# Substitutions in a minibinder against an Mrr domain protein

The target is a restriction endonuclease type IV Mrr domain-containing protein from Streptomycetaceae, possibly one domain of it: MKAGRRTLAEVDAMSGTEFEELVAALCRRDGCAEIRRVGGSGDNGADVRGRLPDGRTMVIQCKRYAPSRAIASHEVRDLRGAQAHFDADVAIFVTTTRFSRQAEDFAVNNGILAIHRNHLGLWNNGARLESLISVNGAGQGDAKHLRRWKRAYGKRGET

The starting binder is an 85-residue miniprotein: SSSNSISKEEMVEVMRKAGASEEVIEKYKKLADLGIESLVPMELAEILSKVIEELEKRGYKAEPEIPKEFAGIRMEPFALRIKKQ

Computed backbone of the complex, before any changes:
Amino acid sequence: MKAGRRTLAEVDAMSGTEFEELVAALCRRDGCAEIRRVGGSGDNGADVRGRLPDGRTMVIQCKRYAPSRAIASHEVRDLRGAQAHFDADVAIFVTTTRFSRQAEDFAVNNGILAIHRNHLGLWNNGARLESLISVNGAGQGDAKHLRRWKRAYGKRGET
Amino acid sequence: SSSNSISKEEMVEVMRKAGASEEVIEKYKKLADLGIESLVPMELAEILSKVIEELEKRGYKAEPEIPKEFAGIRMEPFALRIKKQ
């Protein structure tokens, strides 16, 4: 089964384990290698490990929350700790909701890829992980990215 | 080319059948009226699998893309590349 057929509402209905399996499948679809779920009930701050197509190692935290619950900054800090623990080159936080402004700021300032609900929808439906990495989870209020957006669109502003 | 092979009118019907709100459809129409038909509102991400499913039923292949230029705000659009098969 291809990974891009579920709606985000159907993803919301997944167990935490099923969501982690979806994320692992999306990574494999995009050419990542050595993808595996991190076992055990103890949370080292990451759910999935693997290797990007360019050879960099990565750790991924997955959080399936209701849309009304934002990812808090301490959760992204915990992922930074897991990144250090596993000595991973890249850290990725994937969620079915949004990041708080503080969580977004932490992720951007520390090079952590923040995949929020809308980006998950695109990724699930064929957008590639590499394109998400290139924008560093943008779309969450970074002024540098806002300036780039305005240059690309000019006077359209809100679209 | 960034142009899609689907007409604005057919894309609107696809979006309606997939369950897009009239507000989202109006945002799309504004993009299309300005000649940027490959761009769709980010709100479409919520139901994108249904949109793609309907497009495939009509003989199209569709792939979402986040152009690098679209970074920086919460509600930026994305590109949906649509080709007739």

The binder's third helix lies against target Asn118, Leu122 and Asn125, with salt bridges from binder Glu46 to target Arg117 and from binder Glu56 to target Arg5. Binder Pro64 sits beside target Asn125, Gly126 and Ala127, and the long loop after it reaches target Val135, Trp149 and Tyr153. All structures and binding outcomes here are computed, not measured.

## 1. Candidate A71E

A71E, in the binder's long loop, has a neutral predicted effect. Ala71 only grazes target Val135 and His145, while the glutamate rests against target Ser134. The binder shifts, and its Glu76 loses contact with target Trp149. This position appears to tolerate a charge without profiting from it, and the starting design stays.

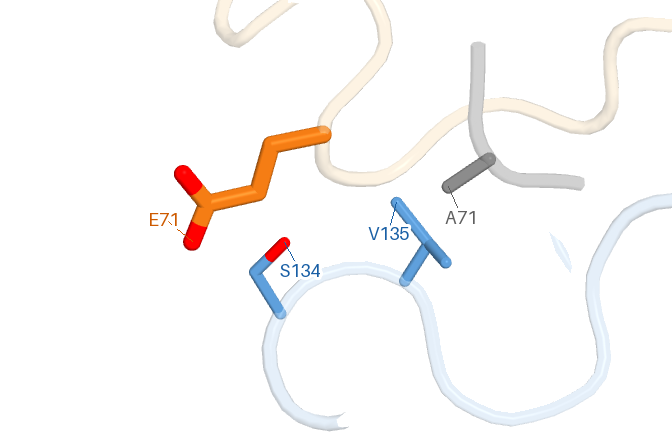
A71E near target Ser134 and Val135, with the old side chain in gray, the new one in orange and target residues in blue. Each close-up shows one of several predicted models, with close polar atoms joined by dashes; a bond that most other predictions lack is treated as absent in the text.

## 2. Candidate A71G

With A71G, predicted stability is essentially unchanged. Glycine gives up the faint contacts with target Val135 and His145, which suggests that the alanine methyl group contributes little. Ala71 is kept.

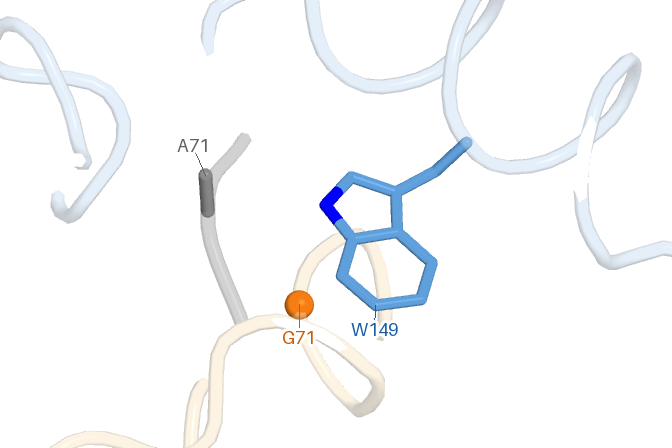
A71G with target Trp149, the old binder overlaid on the new pose.

## 3. Candidate L48H

L48H, in the binder's third helix, is predicted to destabilize the complex severely. Leu48 lies against target Leu122 and Asn125. With histidine, the binder cannot be placed reliably, so its new contacts are unknown. A polar ring is probably a poor replacement for an aliphatic side chain next to the target's leucine, and Leu48 stays.

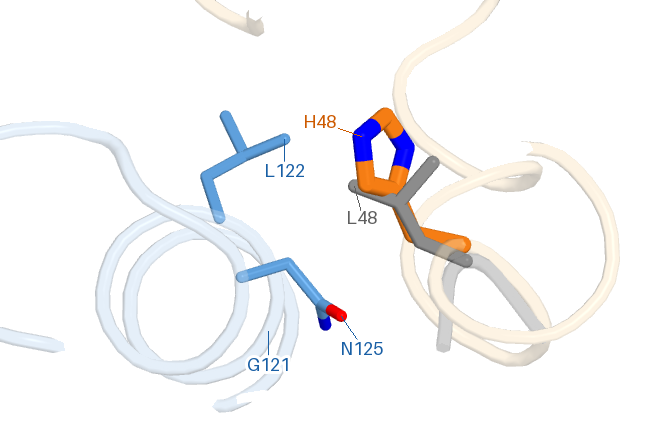
L48H beside target Gly121, Leu122 and Asn125.

## 4. Candidate E76P

The predicted effect of E76P, in the long loop, is positive. Glu76 leans on target Trp149, whereas the proline only brushes it. Elsewhere, binder Ser49 gains a hydrogen bond to target Asn125. Less contact at the substituted position does not explain an improvement, but proline restricts the backbone and may hold the loop in a useful shape. This candidate becomes the best design so far.

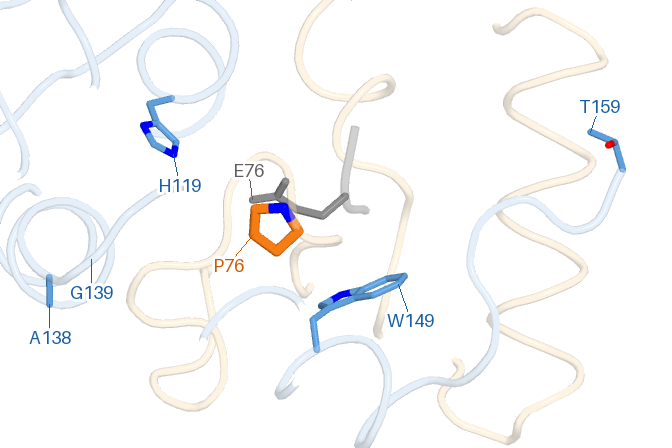
E76P with target His119, Ala138, Gly139, Trp149 and Thr159.

## 5. Candidate E46Q

E46Q, in the third helix, has a negative predicted effect. Binder Glu46 touches target Leu8 and forms a salt bridge with target Arg117. Glutamine still reaches both and hydrogen-bonds to target Arg117 and Asn118. Since the side chains are similar in size, the likely loss is the negative charge, which neutral hydrogen bonds do not seem to replace. Glu46 is retained.

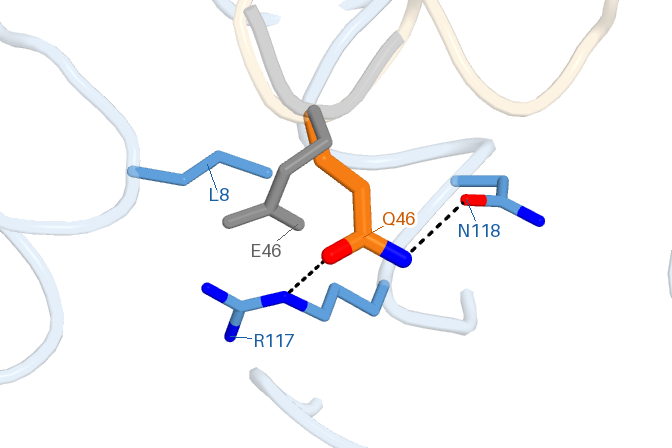
E46Q among target Leu8, Arg117 and Asn118.

## 6. Candidate M75D

M75D makes no appreciable difference to predicted stability. Met75, in the long loop, has only a marginal contact with target Asn118, and aspartate has no lasting one. Binder Ser49 also loses its hydrogen bond to target Asn125, so that bond alone is unlikely to decide an outcome. The substitution is not adopted.

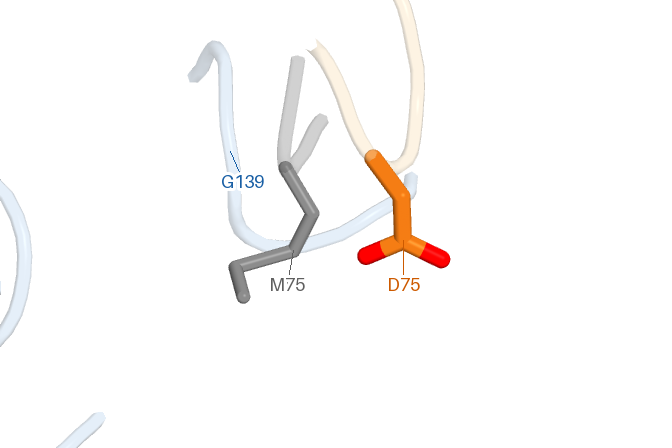
M75D with target Gly139, the old binder overlaid on the new pose.

## 7. Candidate E46K

For E46K, the predicted effect is strongly negative. Lysine hydrogen-bonds to target Asn118 but gives up both the salt bridge to target Arg117 and the contact with target Leu8. It also brings a positive charge near the arginine, which plausibly explains why reversing the charge costs more than removing it. Glu46 stays.

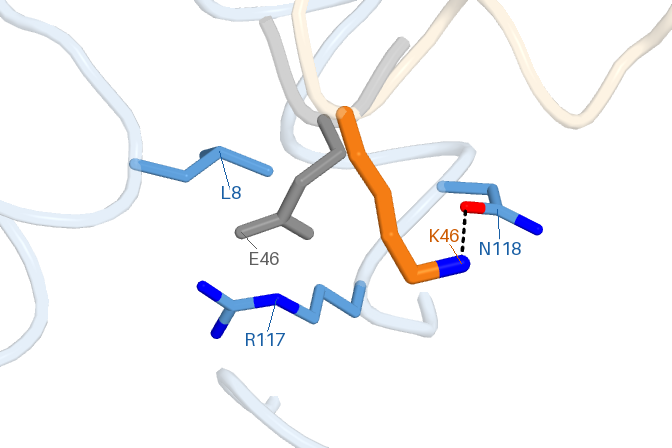
E46K among target Leu8, Arg117 and Asn118.

## 8. Candidate P64H

P64H, in the binder's first strand, is predicted to destabilize the complex greatly. Pro64 nestles against target Leu122, Asn125, Gly126 and Ala127. Histidine remains at this patch and hydrogen-bonds to the backbone of target Leu122 and Ala127. However, binder Ser49 loses its contact with target Thr7 and its bond to target Asn125, while binder Ala45 meets target Leu122. The bulky ring may fit here only by disturbing the neighbouring helix contacts. The candidate is set aside.

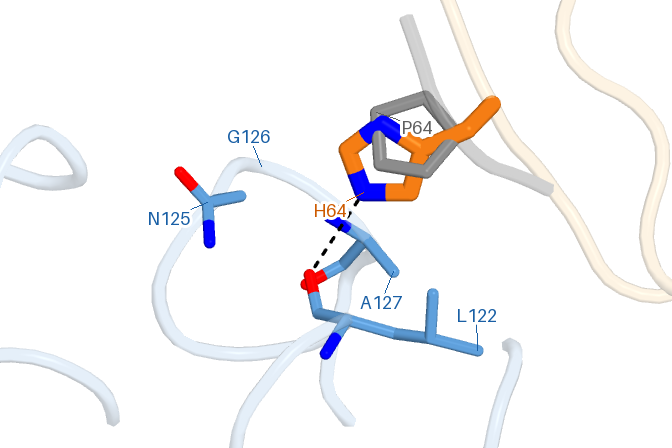
P64H against target Leu122, Asn125, Gly126 and Ala127.

## 9. Candidate P64N

P64N is predicted to stabilize the complex. Asparagine gives up the proline's contacts with target Gly126 and Ala127, stays against target Leu122, and hydrogen-bonds to the backbone of target Leu122 and Asn125. Binder Met75 also settles against target Asn118.

Proline cannot donate hydrogen bonds, while an amide is well suited to the exposed carbonyls at the end of a helix. Histidine also bonds to the backbone here, so the advantage probably lies in the smaller size and geometry of asparagine. The best design so far now carries E76P and P64N.

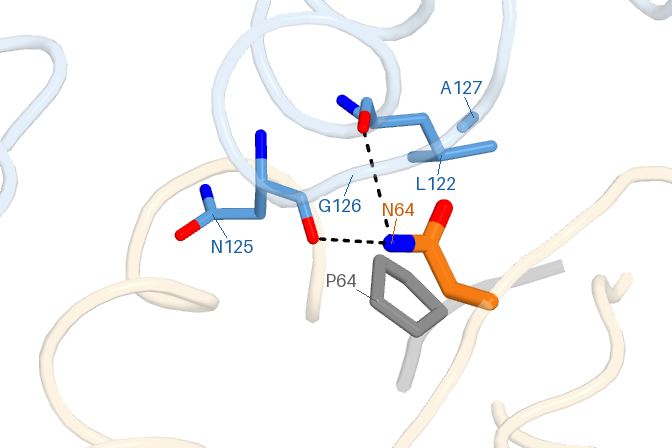
P64N against target Leu122, Asn125, Gly126 and Ala127.

## 10. Candidate E23K

The predicted effect of E23K, in the binder's second helix, is negligible. Neither glutamate nor lysine makes a persistent target contact, which fits the indifference to charge. Binder Leu39 and Phe70 gain contacts with target Tyr153 without evident benefit, and Glu23 is kept.

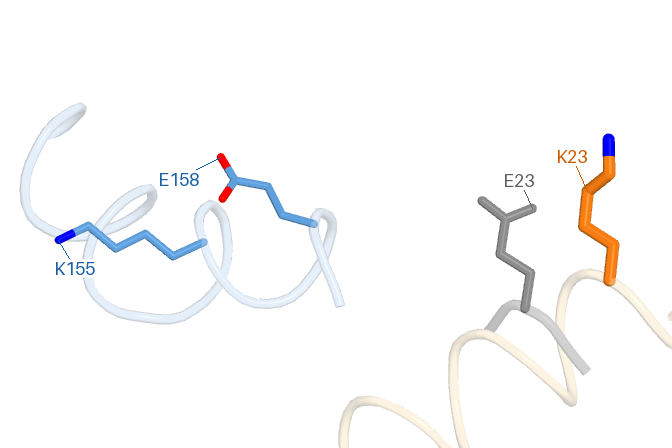
E23K with target Lys155 and Glu158.

## 11. Candidate P77L

P77L, in the long loop, is predicted to destabilize the complex. Both proline and leucine touch target Trp149, but the binder changes position. Its Met75 moves from target Asn118 to Trp149, its Ile73 leaves that tryptophan, and its Ser49 loses the bond to target Asn125. Proline may therefore matter for the shape it gives the loop, and it stays.

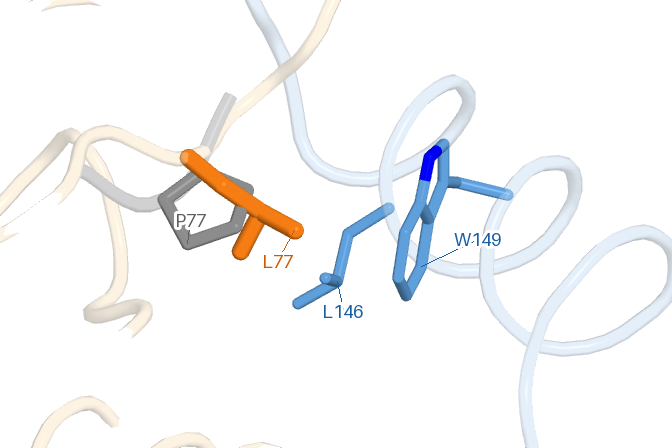
P77L beside target Leu146 and Trp149.

## 12. Candidate A71L

A71L has a negative predicted effect. In the best design so far, Ala71 rests on target Val135, and leucine extends this contact to target Ala138 and Trp149. The binder shifts, however, and its Gly72 loses a backbone hydrogen bond with target Val135. Binder Ser49 trades its bond to target Asn125 for one to the backbone of target Thr7, and binder Glu46 gains a backbone bond with target Leu8.

Glutamate and glycine are tolerated here in the starting design, so length alone is an unlikely cause. The branched, nonpolar leucine may draw the loop into a less favorable arrangement. It is not carried forward.

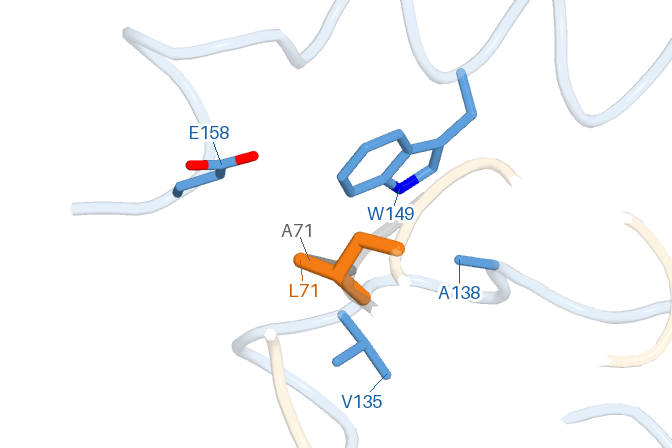
A71L with target Val135, Ala138, Trp149 and Glu158, the old binder overlaid on the new pose.

## 13. Candidate F78Y

F78Y, in the long loop, has a large negative predicted effect. Either ring lies against target Leu122. With tyrosine, binder Ala45 also reaches that leucine, while binder Ser49 and Met75 lose their links to target Asn125 and Asn118, respectively. The added hydroxyl may be hard to accommodate in nonpolar surroundings, although the contacts do not establish this. Phe78 remains.

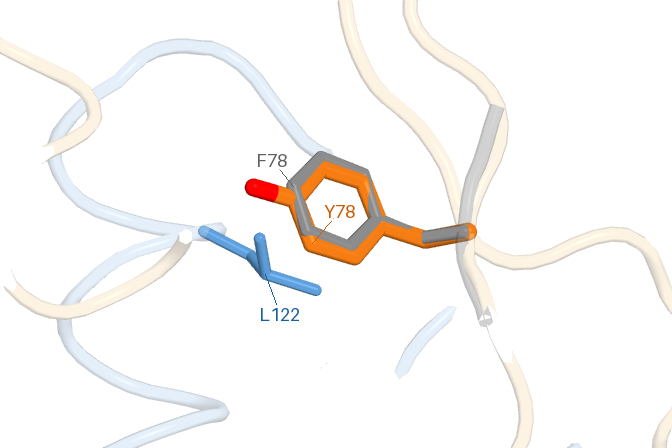
F78Y beside target Leu122, the old binder overlaid on the new pose.

## 14. Candidate E23A

E23A leaves predicted stability about where it is. Alanine, like glutamate and lysine at this helix position, makes no sustained contact with the target. The best design so far is unchanged.

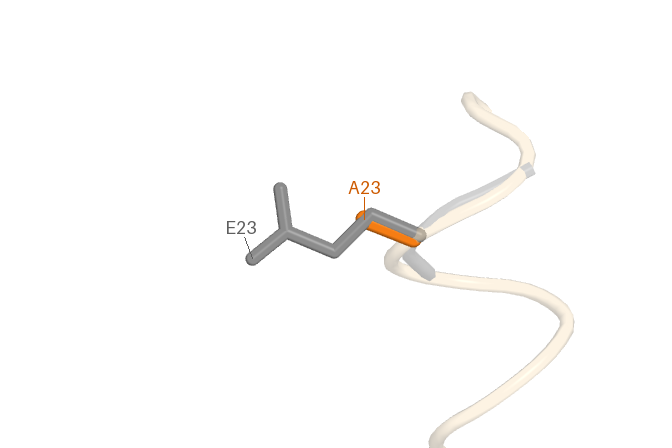
E23A, with no target residue near enough to draw.

## 15. Candidate I73G

I73G, in the long loop, is predicted to destabilize the complex. Ile73 lies against target Trp149, and glycine has no side chain to do so. The binder shifts: its Ser49 loses contact with target Thr7 and its bond to Asn125, and its Arg74 no longer lies against target Glu104, though its Ile66 gains target His119. Lost nonpolar contact and a looser backbone could both contribute. Ile73 is kept.

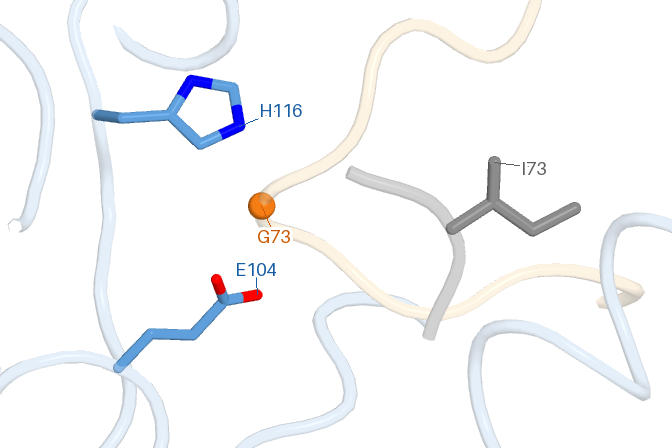
I73G with target Glu104 and His116, the old binder overlaid on the new pose.

## 16. Candidate I73L

With I73L, the predicted effect is neutral. Leucine preserves the contact with target Trp149. Taken with the glycine result, this suggests that the position needs aliphatic bulk but tolerates different branching. The substitution is not adopted.

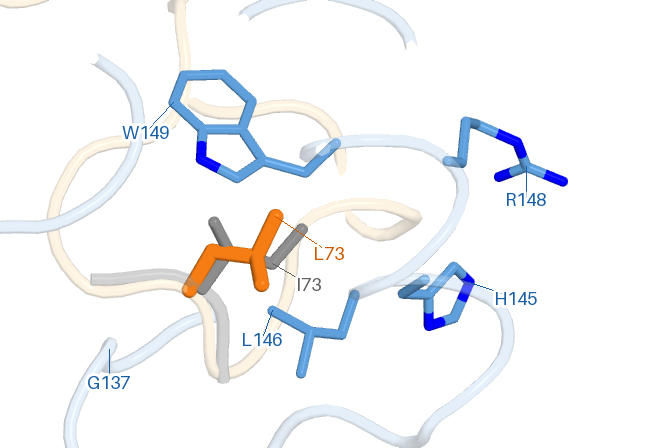
I73L with target Gly137, His145, Leu146, Arg148 and Trp149.

## What the predictions favor

The best design overall is candidate 9, which combines E76P and P64N: SSSNSISKEEMVEVMRKAGASEEVIEKYKKLADLGIESLVPMELAEILSKVIEELEKRGYKAENEIPKEFAGIRMPPFALRIKKQ

It is predicted to form a much more stable complex than the starting design, and its interface is modelled with confidence.

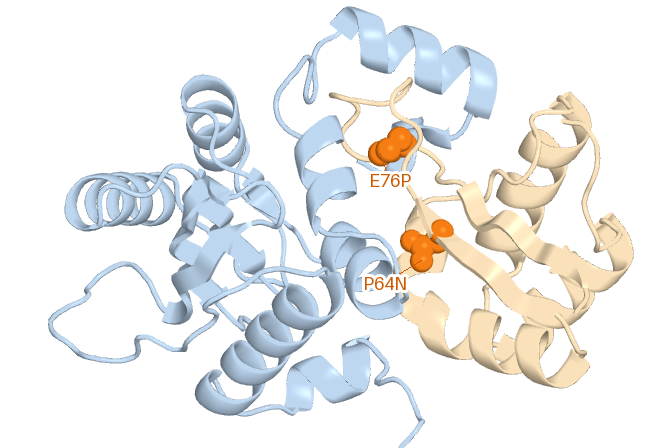
The final complex, with the target in pale blue, the binder in pale orange and the substituted side chains as orange spheres.

The predictions favor nonpolar side chains against target Leu122, here binder Leu48 and Phe78. Binder position 46 does best with a negative charge facing target Arg117, and position 64 with a compact amide that bonds to the backbone of target Leu122 and Asn125. In the long loop, isoleucine or leucine at 73 suits target Trp149, and prolines are favored at 76 and 77. Binder position 23 appears permissive, and position 75 accepts aspartate.

The substitutions to avoid, by these predictions, are histidine at binder position 48 or 64, tyrosine at 78, glutamine or especially lysine at 46, glycine at 73, and leucine at 71 or 77. Added contacts do not reliably help, particularly when they displace those already in place.